# Shaping a nanobody against a YqgF/RNase H-like protein

The target is a YqgF/RNase H-like domain-containing protein from Cyanobacteriota, and the sequence used here may be just one domain of it.

Target sequence: MNYLGFDPGRDKCGVAVMTGDRQILYHATVPSQTVSQQLPALCEQYQVGQVVMGNQTTAKQWQKQLKSYLPPAMALTLVDEKNSTVEARQRYWQMYPPQGLGRLVPLGLRTPPRPVDDIVAILLIERYLDVDSGRC

Starting nanobody: EVQLVESGGGVVQPGGSLRLSCAASGFTSSPLYMYWYRQAAGIERELIASISSRGIPSYVDSVKGRFTISRDNSENTMYLQMNSLRAEDTGLYYCAAIDIDSIYPPKKYWGQGTLVTVSS

Predicted structure:
Amino acid sequence: MNYLGFDPGRDKCGVAVMTGDRQILYHATVPSQTVSQQLPALCEQYQVGQVVMGNQTTAKQWQKQLKSYLPPAMALTLVDEKNSTVEARQRYWQMYPPQGLGRLVPLGLRTPPRPVDDIVAILLIERYLDVDSGRC
Amino acid sequence: EVQLVESGGGVVQPGGSLRLSCAASGFTSSPLYMYWYRQAAGIERELIASISSRGIPSYVDSVKGRFTISRDNSENTMYLQMNSLRAEDTGLYYCAAIDIDSIYPPKKYWGQGTLVTVSS
Repeated sequence: MNYLGFDPGRDKCGVAVMTGDRQILYHATVPSQTVSQQLPALCEQYQVGQVVMGNQTTAKQWQKQLKSYLPPAMALTLVDEKNSTVEARQRYWQMYPPQGLGRLVPLGLRTPPRPVDDIVAILLIERYLDVDSGRC
Repeated sequence: EVQLVESGGGVVQPGGSLRLSCAASGFTSSPLYMYWYRQAAGIERELIASISSRGIPSYVDSVKGRFTISRDNSENTMYLQMNSLRAEDTGLYYCAAIDIDSIYPPKKYWGQGTLVTVSS
């Protein structure tokens, strides 16, 4: 079964697709206006069986919106998103280690050169899989 | 011009059947991701069934087992076979589609609706 992680935002959303074995198949930051088209397309392309989304304040509004264009039978689960942005910034540098003089900047002071909403989406799937597997 | 046209609505007795059609024209790309929505009086328009561009159907619980969505990709037409109709199925039925291959920004297209009335 493949999983879609979704980190909603006002202007940009993070999206990721991952296997149950935690292989990342897709990750991107997308404009929020395109979500109604891109999520159904990704769910079809990767045969997604479960959508995972953060439980932030706007979660109920986003759930209603997603249900208006995702397949009606698509499972949608909320996951704790607390500290996910801080963790995503750290995860960025593990995925993309700095080069040259950037290696001199301590990890806590490094700022990723791009938004990390897609990495938040990855972490949300991993949190879901950790709870399901008992790895919390 | 891009167009979605529903047909097949009408008046039917409880327990009866109707078949709705949605013909899509003016689209230049591959088969669309298509939907049926329903709007009863005093209720928000609700998604009841979808069919993917590859023909994979999905249904809400209230219609599962009674309604069947299908498509004919050669004619770019979607169908909704409605069996065992109940009074609560009365409403305007809308076809909708997105072109999953379209260039940003994505657009969702709507038909004008076809009326289904279930009454004795």

The site spans two helical stretches of the target, around Q37–E44 and K64–Y69, and a loop carrying P71, P72 and A73. Residues are numbered sequentially along each chain, without an antibody numbering scheme. Every structure and binding outcome here is a computer prediction, and none is measured.

At the start, the nanobody's CDR2 residues S52, S53 and R54 gather around target E44, while its S58 lies against the target loop. In CDR1, Y33 rests on target P40 and P71, and Y35 hydrogen-bonds to the backbone of target Y69. CDR3 covers target Q37, P40 and A41. The framework takes part too, including a salt bridge from the binder's own E44 to target K64.

Each design makes one or two swaps in the current lead, the best nanobody so far, and is compared with it. Swapped residues always belong to the binder.

## 1. I56→R and K108→R

In the starting nanobody, I56 in CDR2 has no consistent partner, and K108 in CDR3 only grazes target S68 and Y69. Computed binding goes up, and both swaps carry forward into the new lead.

R108 hydrogen-bonds to the backbone of target S36, and R56 brushes target Q47, although binder R54 loses its salt bridge to target E44. Arginine's broad, donor-rich tip plausibly reaches a backbone carbonyl that lysine misses, but neither swap can be credited alone.

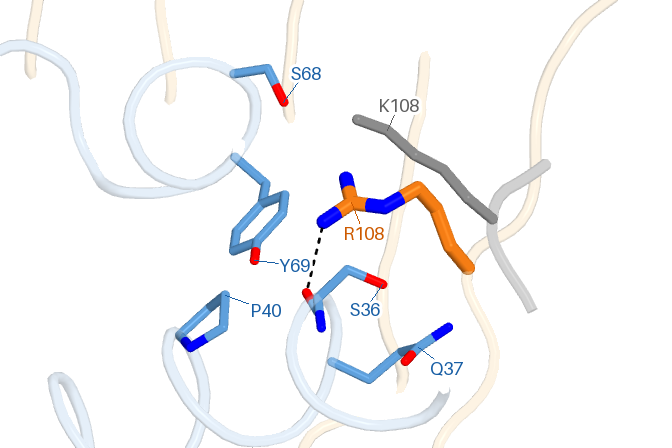
K108→R near target S36, Q37, P40, S68 and Y69, with the old side chain gray, the new one orange and target residues blue. The close-ups each come from a single predicted structure, whose polar contacts are dashed; only those that persist from model to model count as bonds in the text.

## 2. Y33→F and P106→H

In the current lead, Y33 rests against target E44, and P106 in CDR3 against target Q37 and Q38. This design is predicted to bind worse and is set aside.

F33 contacts target P40, E44 and P71, but H106 only skims target T34, S36 and Q65. Binder S53 loses its hydrogen bonds to target E44, while binder S52 gains one. Losing proline's packing may shift the binder, though the two effects are entangled.

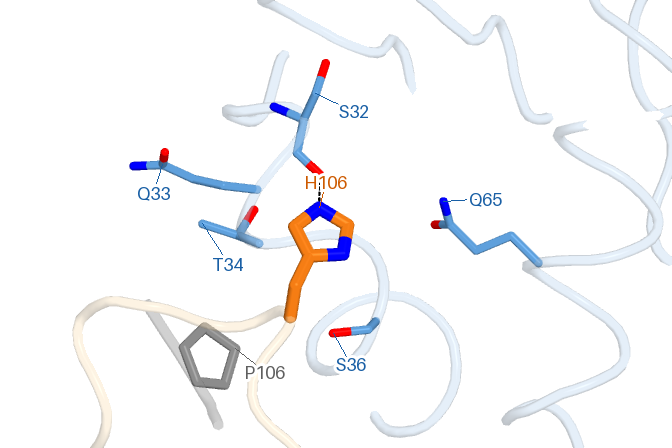
P106→H near target T34, S36 and Q65, with the old binder laid onto the new pose.

## 3. R54→S

R54 in CDR2 hydrogen-bonds through its backbone to target E44. With serine here, computed binding goes down, so arginine stays.

S54 hardly reaches target E44, and neighbouring binder S53 loses its own backbone bond to that residue. The side chain probably influences how the loop sits, even though the bond comes from the backbone.

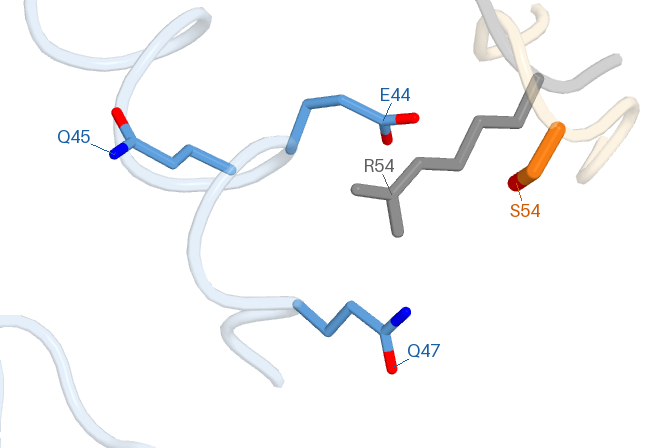
R54→S beside target E44, Q45 and Q47.

## 4. S50→M and S53→K

Both positions lie in CDR2. S50 lightly touches target P71 and P72, while S53 bonds to target E44 through both backbone and hydroxyl. The pair is predicted to bind far worse and is dropped.

No reliable bound arrangement emerges, so there are no new contacts to inspect. Methionine may crowd the target prolines, and lysine, despite its complementary charge, may be too long to reproduce serine's bonds.

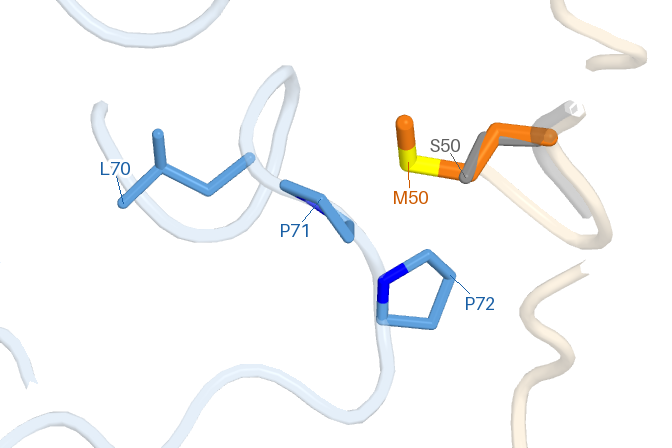
S50→M near target L70, P71 and P72, with the variant laid onto the lead's pose.

## 5. P31→I

P31 in CDR1 makes no lasting contact with the target. Computed binding goes down with isoleucine, and the lead is unchanged.

I31 finds no partner either. Elsewhere some packing is gained, but binder Y35 stops packing against target Y69, and binder E44 loses its salt bridge to target K64. Proline's rigidity may help shape CDR1, which would make this an indirect effect.

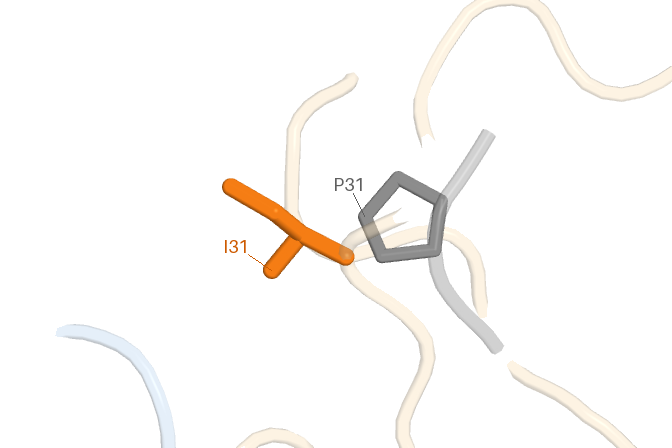
P31→I, with no target residue close enough to be drawn.

## 6. Y33→I

Y33 in CDR1 leans its aromatic side chain on target E44. The isoleucine version is predicted to bind far better and becomes the current lead.

I33 packs against target P40 as well as E44, and binder P106 now reaches target A41. Binder Y35 and I98 give up packing on target Y69 and Q37, respectively. A compact, β-branched side chain probably fits this helix more closely than a large ring does.

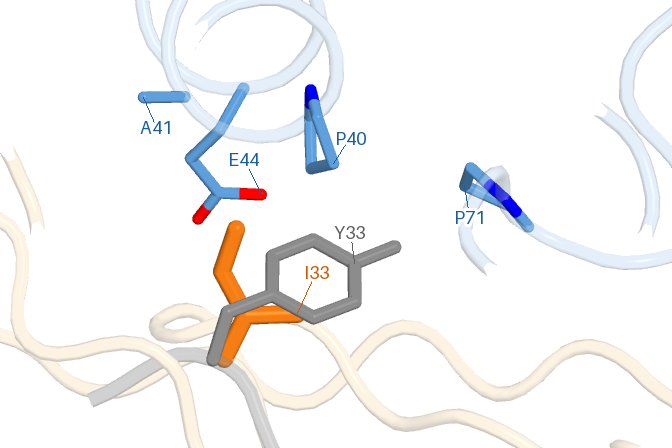
Y33→I among target P40, A41, E44 and P71.

## 7. I100→M and P106→L

In CDR3, I100 sits on target A41 and E44, and P106 covers target Q37, Q38 and A41. Computed binding goes down sharply, and neither swap is kept.

M100 retains the same partners, while L106 loses only target A41. That modest change does not fully explain so large a fall. Both replacements are more flexible, which may make CDR3 costlier to hold in place.

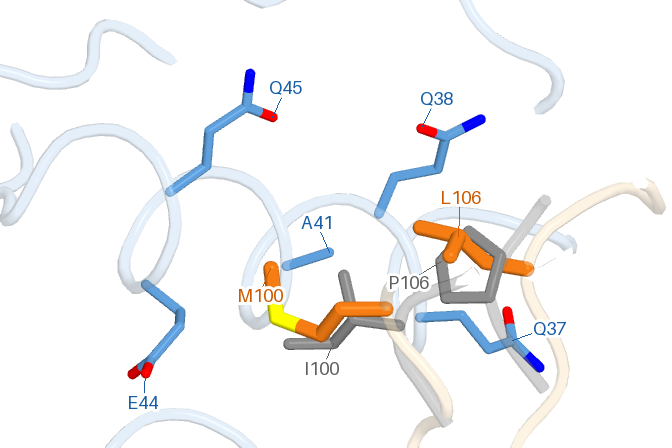
I100→M and P106→L along target Q37, Q38, A41 and E44.

## 8. K107→L

K107 in CDR3 makes only glancing contact with target Q37. Leucine gives a design predicted to bind worse, so lysine remains.

L107 touches target Q37 just as lightly, but binder P106 loses its packing on target A41. Position 107 may matter mainly through the placement of its neighbour.

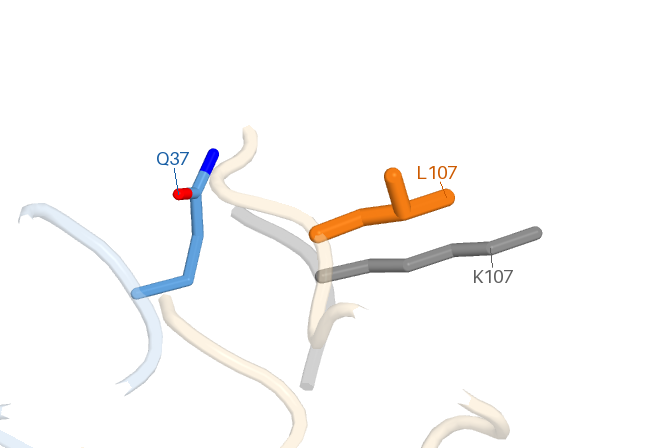
K107→L next to target Q37.

## 9. I33→R and S58→Y

I33 packs against target P40 and E44. S58 in CDR2 fits against target P71 and P72 and hydrogen-bonds to the backbone of target A73. Computed binding goes down steeply, and the design is discarded.

The prediction settles on no dependable pose. Both swaps put much larger side chains into close-fitting positions, so either could obstruct docking.

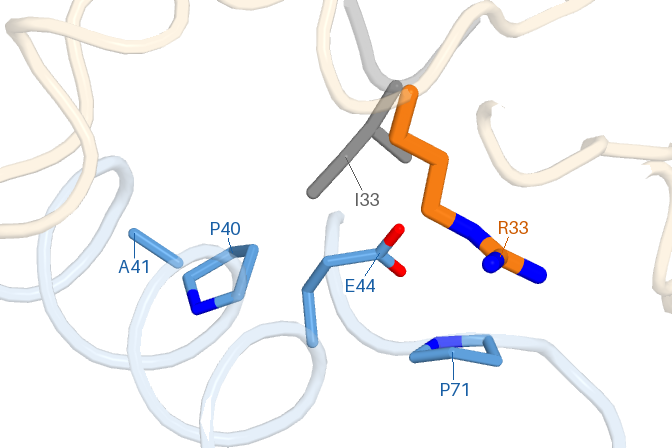
I33→R near target P40, A41, E44 and P71, with the variant laid onto the lead's pose.

## 10. S58→V

S58 holds the target's P71–A73 loop through packing and a hydrogen bond. With valine as the only change, the nanobody is predicted to bind far worse, and serine stays.

The binder adopts a different pose, with V58 against target L25. Valine is fairly small but branched and has no hydroxyl, which suggests that the original pose depends on serine's hydrogen bond, its slim shape, or both.

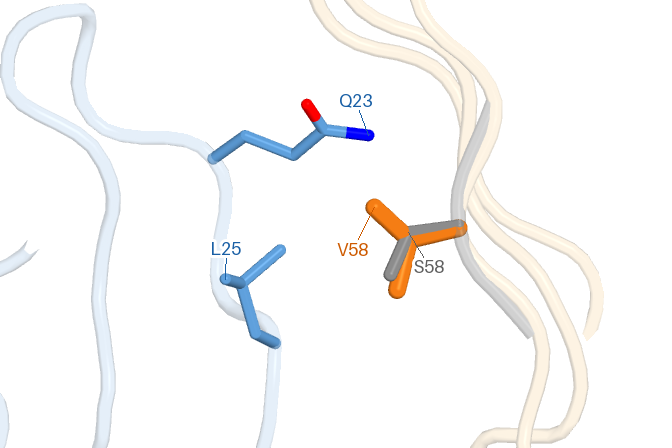
S58→V near target Q23 and L25, with the old binder laid onto the new pose.

## 11. I33→M and I98→V

I33 in CDR1 and I98 in CDR3 both press on target P40, and I33 also meets target E44. Computed binding goes down by a wide margin, leaving the lead in place.

M33 only grazes target P40, and V98 just brushes target S36 and Q37. Target E44 also loses its hydrogen bonds from binder S53 and its packing with binder I100. A looser fit around target P40 seems to spread along the helix, though either swap could be responsible.

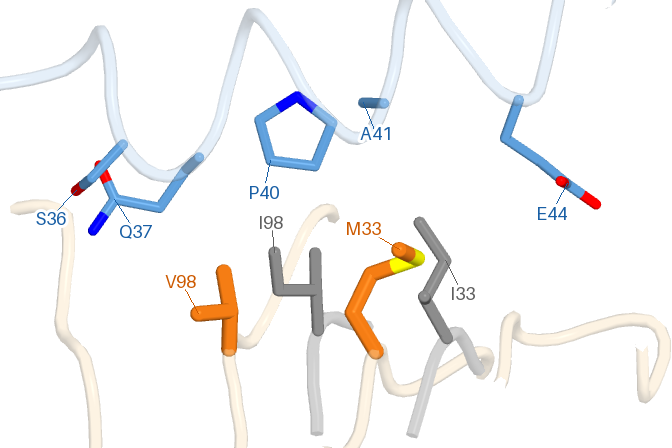
I33→M and I98→V facing target S36, Q37, P40, A41 and E44.

## 12. L32→I

L32 in CDR1 has no stable contact with the target. Computed binding is essentially unchanged, and the lead keeps leucine.

I32 is equally unengaged, as might be expected when similar side chains are exchanged at a position with no direct role in the interface.

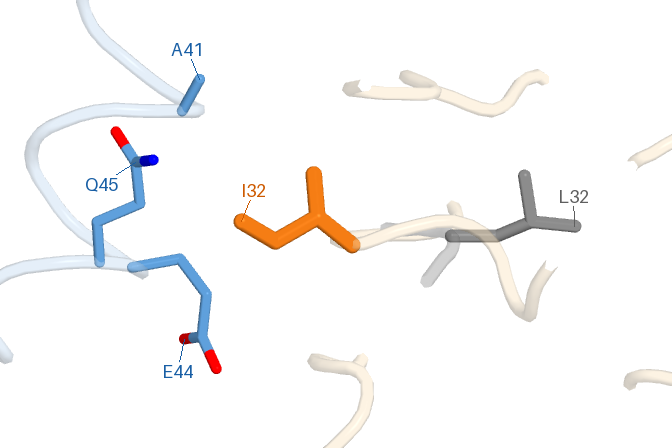
L32→I with target A41, E44 and Q45.

## 13. P106→Q

P106 lies across target Q37, Q38 and A41. The glutamine design is predicted to bind worse and is not kept.

Q106 makes only faint contact with target T34 and Q37. This single swap suggests that proline's compact ring and restricted backbone suit the helix surface better than a flexible polar chain.

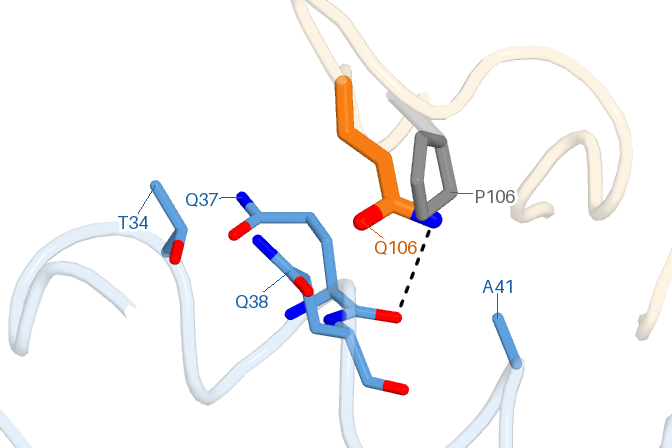
P106→Q near target T34, Q37, Q38 and A41.

## 14. I33→L and R108→E

I33 contacts target P40 and E44, while R108 donates a hydrogen bond to the backbone of target S36. Computed binding goes down heavily, and both swaps are dropped.

No trustworthy pose is found. Glutamate reverses the charge and cannot donate arginine's hydrogen bond, a plausible cause, although leucine's different branching may contribute.

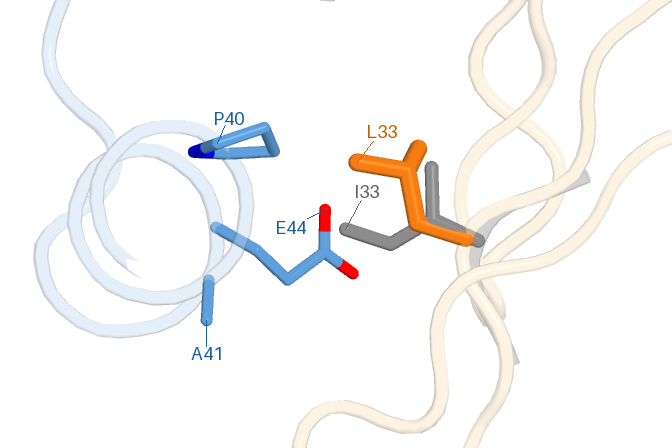
I33→L near target P40, A41 and E44, with the variant laid onto the lead's pose.

## 15. I33→M and R108→A

The same positions change: I33, on target P40 and E44, and R108, bonded to target S36. This combination is predicted to bind far worse, so the lead stands.

Again the binder's placement is too uncertain to read. Alanine has no side-chain donor and methionine is more flexible than isoleucine, so two points of attachment may weaken together.

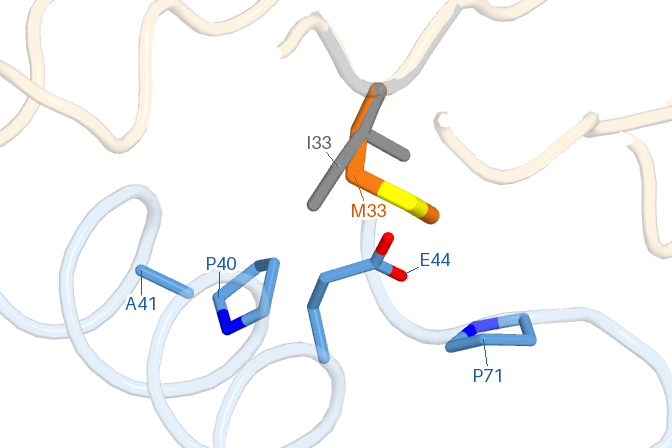
I33→M near target P40, A41, E44 and P71, with the variant laid onto the lead's pose.

## 16. I33→L and R108→L

Leucine replaces both I33, which lies on target P40 and E44, and R108, the partner of target S36. Computed binding goes down, and the design is set aside.

L33 keeps isoleucine's partners, L108 packs against target Q37, and binder L32 picks up target A41 and E44. However, binder S53 loses its bonds to target E44, and binder S58 slips off target P71. Design 14 differs only at position 108, so leucine appears better tolerated there than glutamate, perhaps because it offers packing without a negative charge.

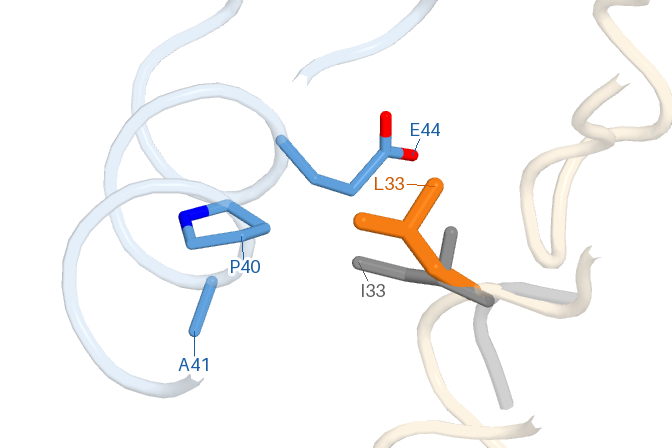
I33→L against target P40, A41 and E44.

## 17. K107→P

K107 sits at the fringe of the interface, just reaching target Q37. With proline, the design is predicted to bind worse, and lysine is retained.

P107 has no steady partner, and binder P106 again loses target A41. Two quite different replacements now cost the same neighbouring contact, supporting the idea that this position helps set the shape of CDR3.

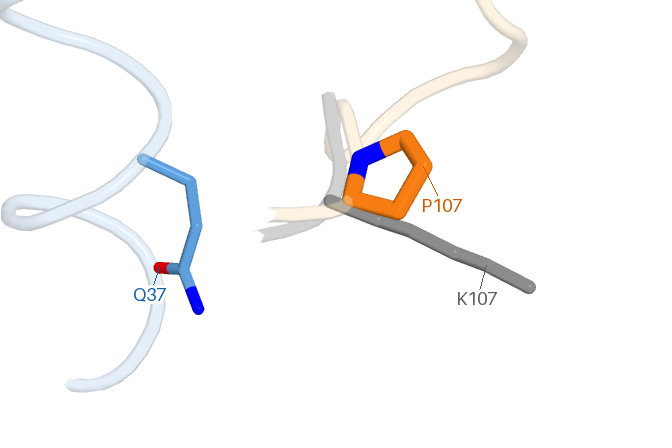
K107→P beside target Q37.

## 18. S52→H and R54→S

In the current lead, these CDR2 residues both lightly touch target E44, and R54 also brushes target Q47. Computed binding goes down sharply, and neither swap is adopted.

The complex has no convincing pose. R54→S alone is a milder setback in design 3, so bulky histidine may add crowding near target E44. That comparison is tentative because the two designs come from different leads.

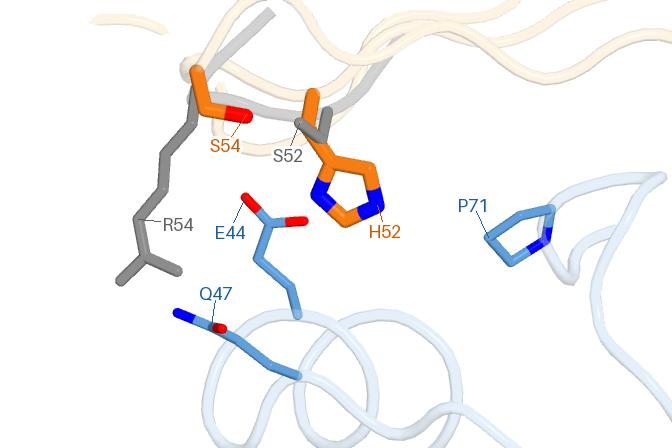
S52→H and R54→S near target E44, Q47 and P71, with the variant laid onto the lead's pose.

## What this target wants from a binder

The best overall is design 6, which carries Y33→I, I56→R and K108→R. It is predicted to bind far better than the starting nanobody, with moderate confidence in the modelled interface.

Final nanobody: EVQLVESGGGVVQPGGSLRLSCAASGFTSSPLIMYWYRQAAGIERELIASISSRGRPSYVDSVKGRFTISRDNSENTMYLQMNSLRAEDTGLYYCAAIDIDSIYPPKRYWGQGTLVTVSS

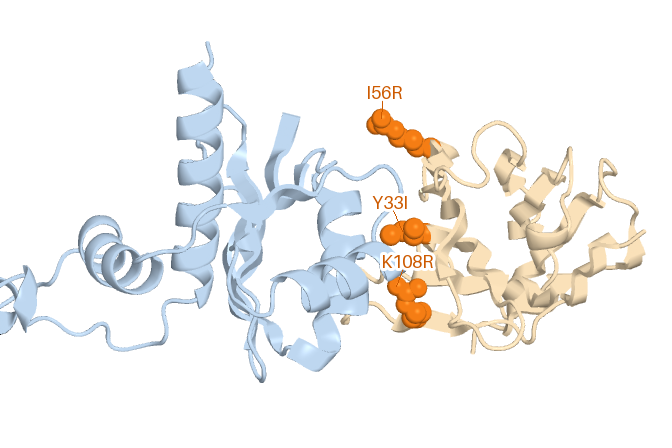
The final complex, with the target pale blue, the binder pale orange and side chains that differ from the start as orange spheres.

The predictions favor compact nonpolar side chains along the target's Q37–E44 helix. Binder I33 and I98 meet target P40, while binder I100 and P106 meet target A41. Single swaps support isoleucine over tyrosine at 33 and proline over glutamine at 106. The evidence for I98 and I100 comes only from paired swaps.

Around that packing, they favor well-placed hydrogen bonds: a small serine at binder 53 for target E44, another at 58 for the backbone of target A73, and a long arginine at 108 for the backbone of target S36. Of these, only position 58 is changed on its own in a lead.

The remaining contacts come from positions that are never swapped. Binder Y35 and Y37 bond to the backbones of target Y69 and S68, binder E44 pairs with target K64, and binder L47 and V60 rest on target P72.

The predictions disfavor losing the hydroxyl at binder 58, and designs with bulkier residues in place of the CDR2 serines at 50, 52, 53 or 58, or with glutamate or alanine at 108. They also favor keeping binder P31, R54 and K107, which touch the target little in the final design but may hold the contacting residues in position.